# Designing a minibinder against a PDZ domain-containing protein

The target is a PDZ domain-containing protein from Symbiodiniaceae, possibly only part of it: MADEPEESRFVVVITKEQSASLGLDVTYRTWTKSGVFITKVFEDGLIASWNQKNDPSKRVSVGDFIYQVNQVSKDTVAMITELKTQKHLAIHVMKRFGKPIPPLQGGPEAGVKAHAQESRRSDVEALLQQLNGVTDEELAGLICVALEQRPHLRHVVLGR

The starting design is an 84-residue minibinder: QSRLKRALKRLLRRILREARKLSPEILQDLIDMYEDMMMLIMFMMMRQQNGDGDVSFEWEPVYYYPDDNGGYKKRRRIVLKAKV

Predicted starting complex, target first:
């Protein structure tokens, strides 16, 4: 049996100058609700500068995962806001060693299916609560966007 | 108008209650759609908090693994992107 790897986590410490960019593109997917994946590291940003000054074990790469920013974890919107607004940043990164960002997974697996159904019900109930803060015009726009790639659902959702 | 909101809420509650009456493919597509709506709401919130075009959404291809019939379905899902 192969040994499980040691903790592959590290902390990036950045002090931003005025309007300086970290130089990252990040992406968020529903199944990664506790953090964001790095999709690009720009050469002229603060993270690239960090990478030049640090050994490979502390370098930020495409595919790595940010799971905490300062004291903020488990809330991706708050983590992104922290990254954008705070001058002093402690960015907690999980190194992923070049592995591709995991794709969305779907389909019928019995054990995963049972747990996924409970999680999906909770997500739908959360969405129902958030709809109270959305105007009818905004909601119509959201439905149109969400149906753009799903024309076969139009009758089920809209009743036609 | 509030009629659209009520109709959507009723549909969502019906899905929660009667999920096993739908084919698994349609149910998955509906759940995916509502998760994507949650992502779009998050996009709206983040754009309001952060101002302009540093936040976007895109349709990303996703490949579901084969089912028992050997079928292979390509889906498109909303993902958020942010520049920081």
């Amino acid at each position: 049996m192969a040994d499980e790897p040691e903790e592959s986590r590290f902390v990036v410490v950045i002090t931003k100058e005025q309007s300086a960019s970290l130089g990252l593109d990040v992406t968020y997917r529903t199944w990664t609700k506790s953090g964001v994946f790095i999709t690009k590291v720009f050469e002229d940003g603060l993270i690239a500068s960090w990478n030049q000054k640090n050994d490979p074990s502390k370098r930020v790469s495409v595919g790595d995962f940010i799971y905490q920013v300062n004291q903020v974890s488990k809330d991706t919107v708050a983590m992104i806001t922290e990254l954008k607004t705070q001058k002093h940043l402690a960015i907690h990164v999980m190194k992923r060693f070049g592995k591709p960002i995991p794709p969305l997974q779907g389909g019928p697996e019995a054990g995963v299916k049972a747990h996924a159904q409970e999680s999906r019900r909770s997500d739908v109930e959360a969405l129902l609560q958030q709809l109270n803060g959305v105007t009818d015009e905004e909601l119509a726009g959201l439905i149109c966007v969400a149906l753009e790639q799903r024309p076969h659902l139009r009758h089920v959702v809209l009743g036609r | 108008q509030s009629r659209l909101k009520r109709a959507l809420k009723r549909l969502l509650r019906r899905i929660l209650r009667e999920a096993r009456k739908l084919s698994p493919e349609i149910l998955q597509d509906l759940i995916d759609m509502y998760e994507d709506m949650m992502m779009l709401i998050m996009f709206m919130m983040m754009r309001q908090q952060n101002g302009d075009g540093d936040v976007s959404f895109e349709w990303e291809p996703v490949y579901y693994y084969p089912d028992d019939n050997g079928g292979y379905k390509k889906r498109r899902r909303i993902v958020l992107k942010a520049k920081v």

The site has two main parts. Target helices from R120 to L158 offer a largely hydrophobic surface to the binder's two helices. Nearby, the target's L24–Y28 strand and V77–T85 helix receive the binder's C-terminal strand and the end of its second helix. All structures, and the effect of every mutation, are computed rather than measured.

Mutations always refer to the binder, and the residues they contact belong to the target. Each design is built on the current lead and compared with it.

## The binder's second helix and its neighbors

What do I31D, M39T, I41G and W59D do to the starting design?

Result: The calculation strongly disfavors them. D31 forms a salt bridge with R120, but the other mutations strip away nonpolar surface. T39 gives up Y28 and R29, G41 leaves Q130 and V134 and only grazes L142, and D59 loses the tryptophan's contacts with V145, A146, E148 and Q149. The lost packing probably outweighs the new charge pair. The starting design stays.

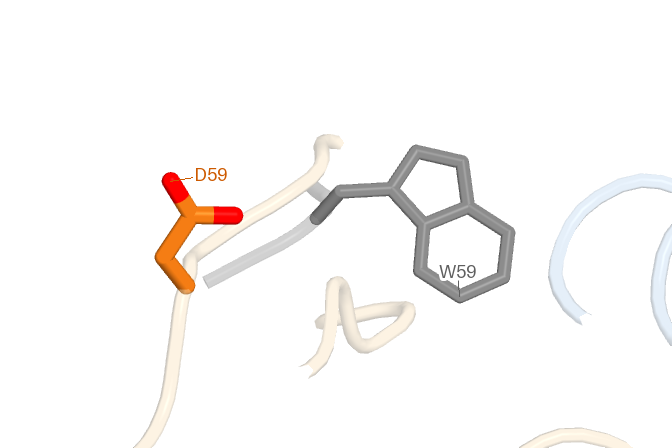
W59D, with the old binder overlaid on the new pose, the old side chain gray and the new one orange; target residues, blue in these close-ups, are too distant to appear. Dashes in these pictures mark polar contacts in a single prediction; the text follows the consensus of the predictions, so the two can differ.

How does the binder respond to Q28R and N50F?

Result: It is predicted to bind more tightly, and both mutations carry forward. N50 touched only K84, whereas the phenylalanine ring lies across T81, K84 and T85. R28 loses a hydrogen bond to R120 and just brushes G107. The ring's wider coverage is the likelier benefit, although neither mutation is tested alone.

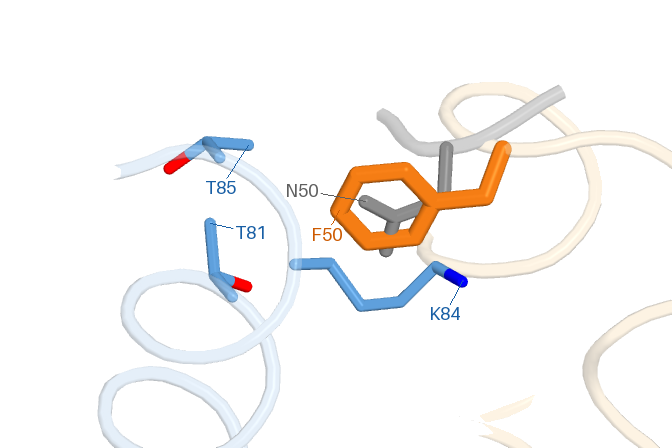
N50F beside target T81, K84 and T85.

What happens with L12T and L30F?

Result: Predicted binding is about unchanged, and the current lead stays. T12 contacts V124 in place of L128. F30 retains little of the leucine's contact with L153 and V156, while binder L11 picks up V156, perhaps compensating. A larger side chain need not cover more of the target.

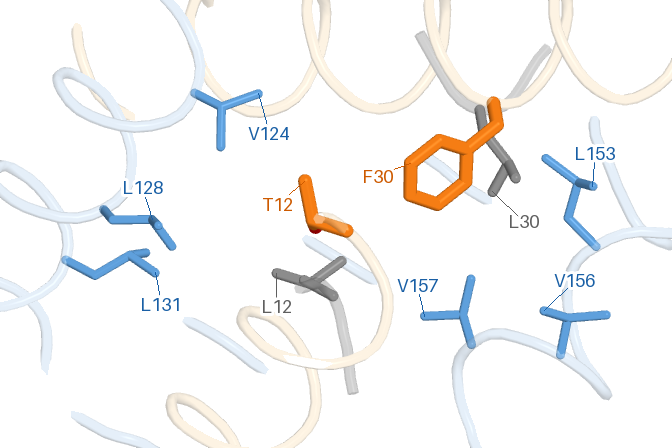
L12T and L30F with target V124, L128, L131, L153, V156 and V157.

What about K9A, D36L, M39P and M46L?

Result: A large predicted loss rules this design out. A9 loses a hydrogen bond to N132 and most contact with L128 and L131. L36 trades the R150 salt bridge for contact with A146, P39 loses Y28, and L46 keeps V77 and I80. The binder also moves on the target, possibly because a mid-helix proline disrupts backbone hydrogen bonding.

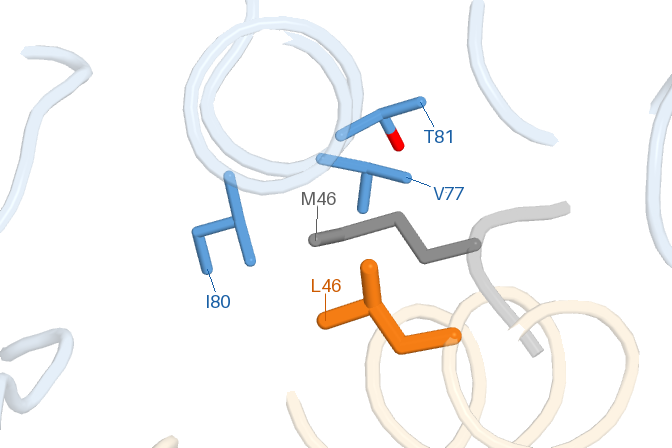
M46L near target V77, I80 and T81.

How does M46L fare when paired with Y34T?

Result: The calculation favors this pair, which joins the current lead. Y34 rested against V124, and the smaller threonine reaches D123, V124 and L127, suggesting a closer fit between helices. L46 keeps the methionine's partners, V77 and I80. Its presence in both a loss and a gain shows how little a group's outcome says about one member.

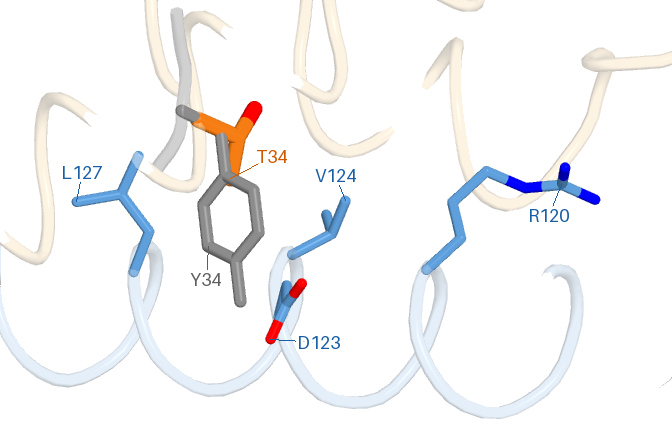
Y34T among target R120, D123, V124 and L127.

## Across the helices, strands and loops

What follows from I41L and A82G?

Result: Binding is predicted to weaken, so neither is kept. Leucine is the same size as isoleucine but branches farther out, and L41 meets Q130 instead of the hydrophobic V134 and L142. G82 preserves the backbone hydrogen bond with V26 but has no methyl group to touch I80. Either loss of packing could matter.

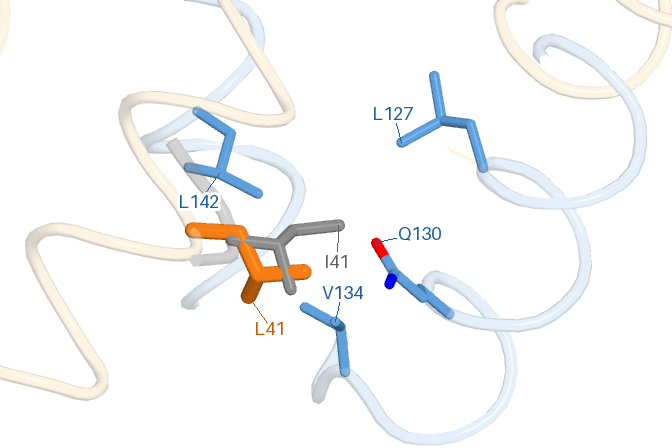
I41L with target L127, Q130, V134 and L142.

What is the effect of D54Y and E60D?

Result: This is a predicted loss, and the current lead stands. Y54 still lies against K84 but cannot form the aspartate's salt bridge. The shorter D60 keeps its salt bridge with R29 while losing W31. Charge may matter at 54, and reach at 60.

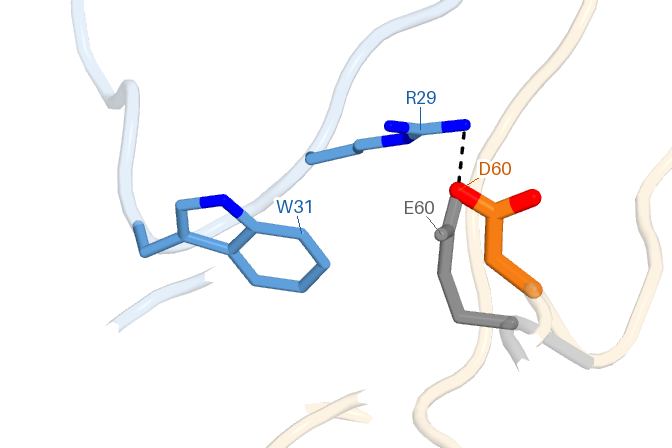
E60D beside target R29 and W31.

How do A19P, E35Q, M42F and Y65P work together?

Result: They give a predicted gain, and all four carry forward. E35 held a negative charge near D123, and neutral Q35 hydrogen-bonds to that residue instead, a plausible source of improvement. F42 keeps Y28 and V77, now with an aromatic ring. Both prolines fall in loops, where proline is generally easier to accommodate: P19 has no persistent contact, and P65 keeps P108 but loses G107.

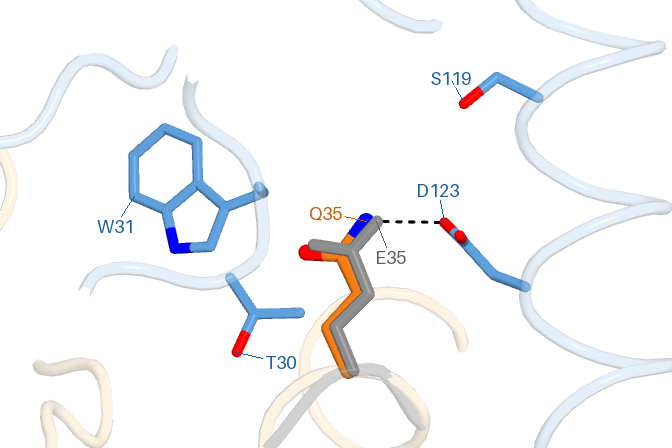
E35Q with target T30, W31, S119 and D123.

## The faces of the binder's helices

Where do L4A, A7R, L27Y and M37Y take the design?

Result: The calculation disfavors them, and they are dropped. A4 loses L139 and A140, but R7 and Y27 add hydrogen bonds to the backbones of V156 and R120. Y37 exchanges L127 for L131, L139 and L142, keeping I143. Elsewhere, binder L11, L12 and L30 lose hydrophobic contacts. The bulkier residues may disturb the helices' fit, though the contacts give no clear explanation.

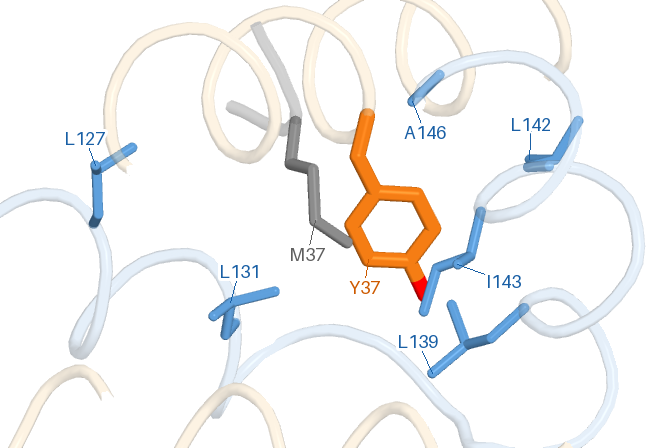
M37Y among target L127, L131, L139, L142, I143 and A146.

What comes of T34S and M39I?

Result: The prediction hardly moves, so the current lead remains. S34 lacks the threonine's methyl group and only skims V124 and L127. I39 keeps Y28 and T30 but loses R29. Both positions appear to tolerate these modest changes.

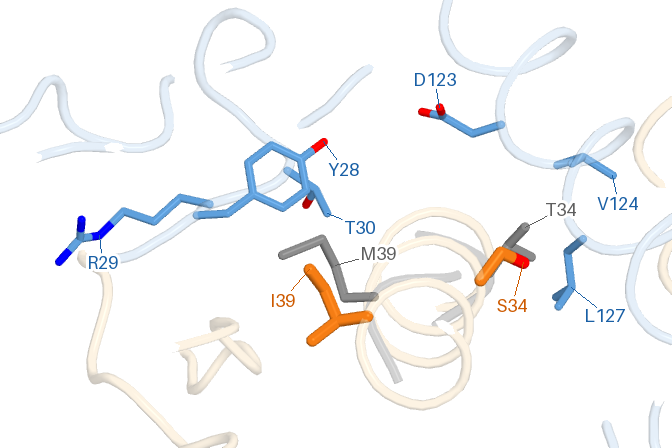
T34S and M39I with target Y28, R29, T30, D123, V124 and L127.

## The C-terminal strand and the surrounding contacts

How does the design respond to M38D and V84E?

Result: The predicted loss is large, the model cannot place the binder reliably, and the pair is discarded. In the current lead, M38 lies against A126, L127 and Q130, while V84 nestles among L22, L24, L83 and K84. PDZ grooves commonly hold a hydrophobic C-terminal residue. Burying a charge at either position would probably be costly, but the new contacts are unknown.

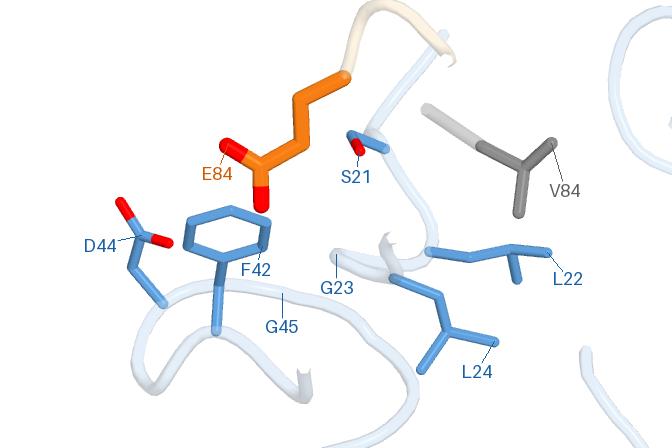
V84E overlaid on the earlier design's pose, near target S21, L22, G23, L24 and F42.

What do D32L, M39I, D54I and V79I bring?

Result: This design is predicted to bind much more weakly and is set aside. Position 32 remains only marginally in touch with R150. I39 keeps just T30, I79 swaps R29 for W31 while retaining L104, and I54 loses K84 altogether. Since M39I was tolerated alongside T34S, the broken K84 salt bridge is a stronger suspect, echoing the design with D54Y.

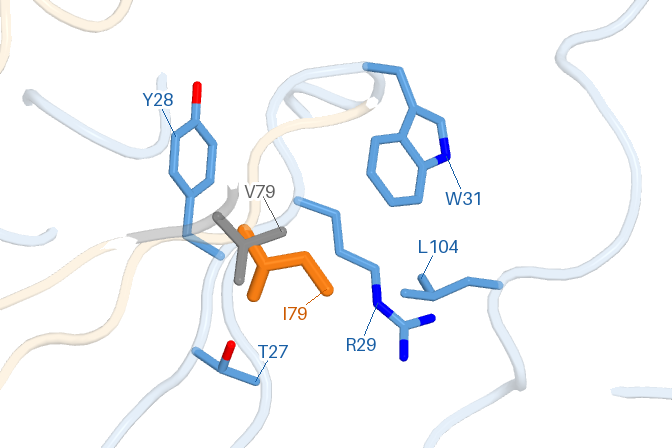
V79I with target T27, Y28, R29, W31 and L104.

What changes with L12V and Y63M?

Result: The pair is disfavored by the calculation and is not retained. V12 keeps V124 and L128 but loses L127. M63 gives up contact with P103, and its backbone hydrogen bond moves from L104 to G106. Position 12 accepted a similarly small threonine in an earlier design, so the altered loop contact may matter more.

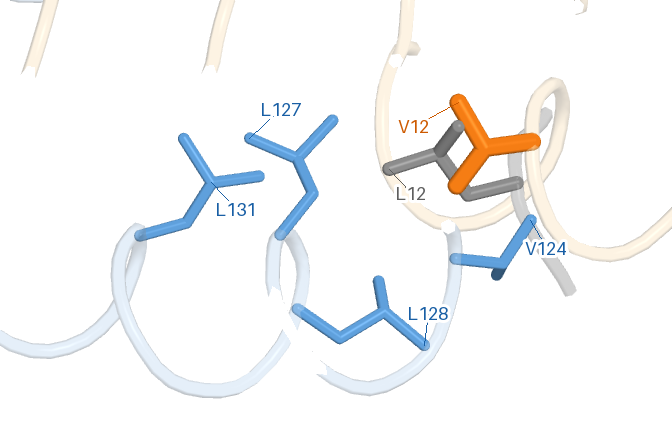
L12V beside target V124, L127, L128 and L131.

How do Q1R, L16V, E60Y and L80K fare?

Result: They bring a large predicted loss, leaving the current lead in place. Position 1 stays peripheral, V16 loses E125, and Y60 forfeits the R29 salt bridge. K80 keeps its backbone pairing with Y28 and touches T30, but loses the hydrogen bond to T27. The binder also settles differently, making blame hard to assign.

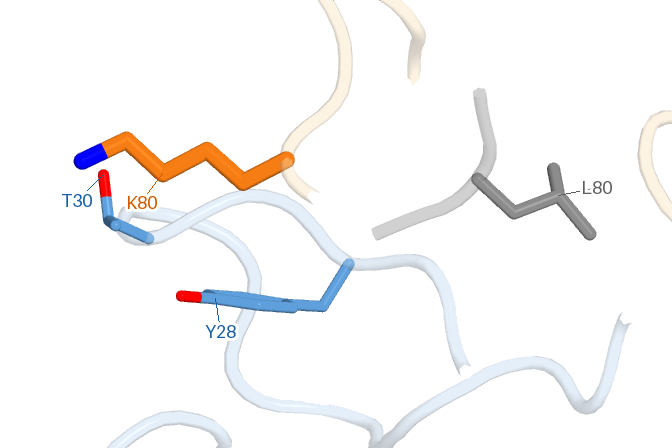
L80K near target Y28 and T30, with the old binder overlaid on the new pose.

What happens with T34K and L80N?

Result: Weaker binding is predicted, and neither is adopted. K34 keeps the threonine's partners and adds a salt bridge with D123, while N80 preserves the contacts with T27 and Y28. These local contacts do not explain the loss. Binder L12 does lose V124 and L128, so the long lysine may unsettle the neighboring helix.

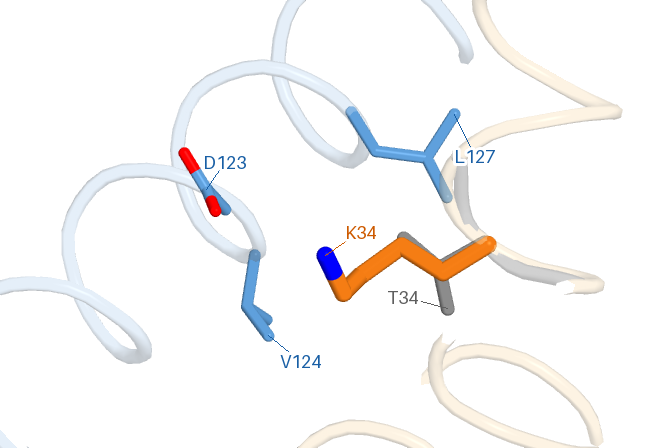
T34K with target D123, V124 and L127.

## What this target wants

The best design carries A19P, Q28R, Y34T, E35Q, M42F, M46L, N50F and Y65P. It shows a large predicted gain over the start, with a confidently modelled interface.

Its sequence is: QSRLKRALKRLLRRILREPRKLSPEILRDLIDMTQDMMMLIFFMMLRQQFGDGDVSFEWEPVYYPPDDNGGYKKRRRIVLKAKV

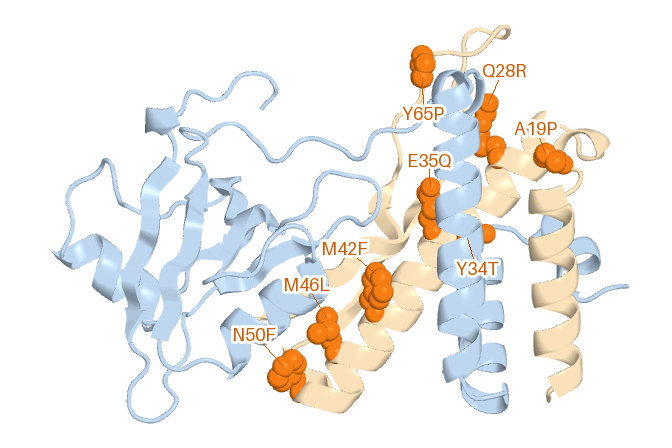
The final complex, with the target pale blue, the binder pale orange and the mutated side chains as orange spheres.

Because the mutations come in groups, each position's preference is an inference. The predictions favor a broad hydrophobic face on the target's helices, carried by binder L4, L12, M37, M38, I41 and W59. Position 41 seems to need isoleucine's shape. Small threonine or serine suits position 34, and neutral glutamine suits 35, opposite target D123.

Around the PDZ groove, the predictions favor hydrophobic F42 and L46 against target V77, and an aromatic F50 over target T81, K84 and T85. They also favor a C-terminal strand paired with target L24–Y28 and ending in nonpolar V84. Acidic binder residues D36, D54 and E60 are best kept opposite target R150, K84 and R29, respectively.

The calculation argues against charges at hydrophobic contacts, proline in the middle of the second helix, and stripping the side chains at 41 and 59. Designs that add salt bridges or hydrogen bonds while losing packing elsewhere are predicted to bind more weakly.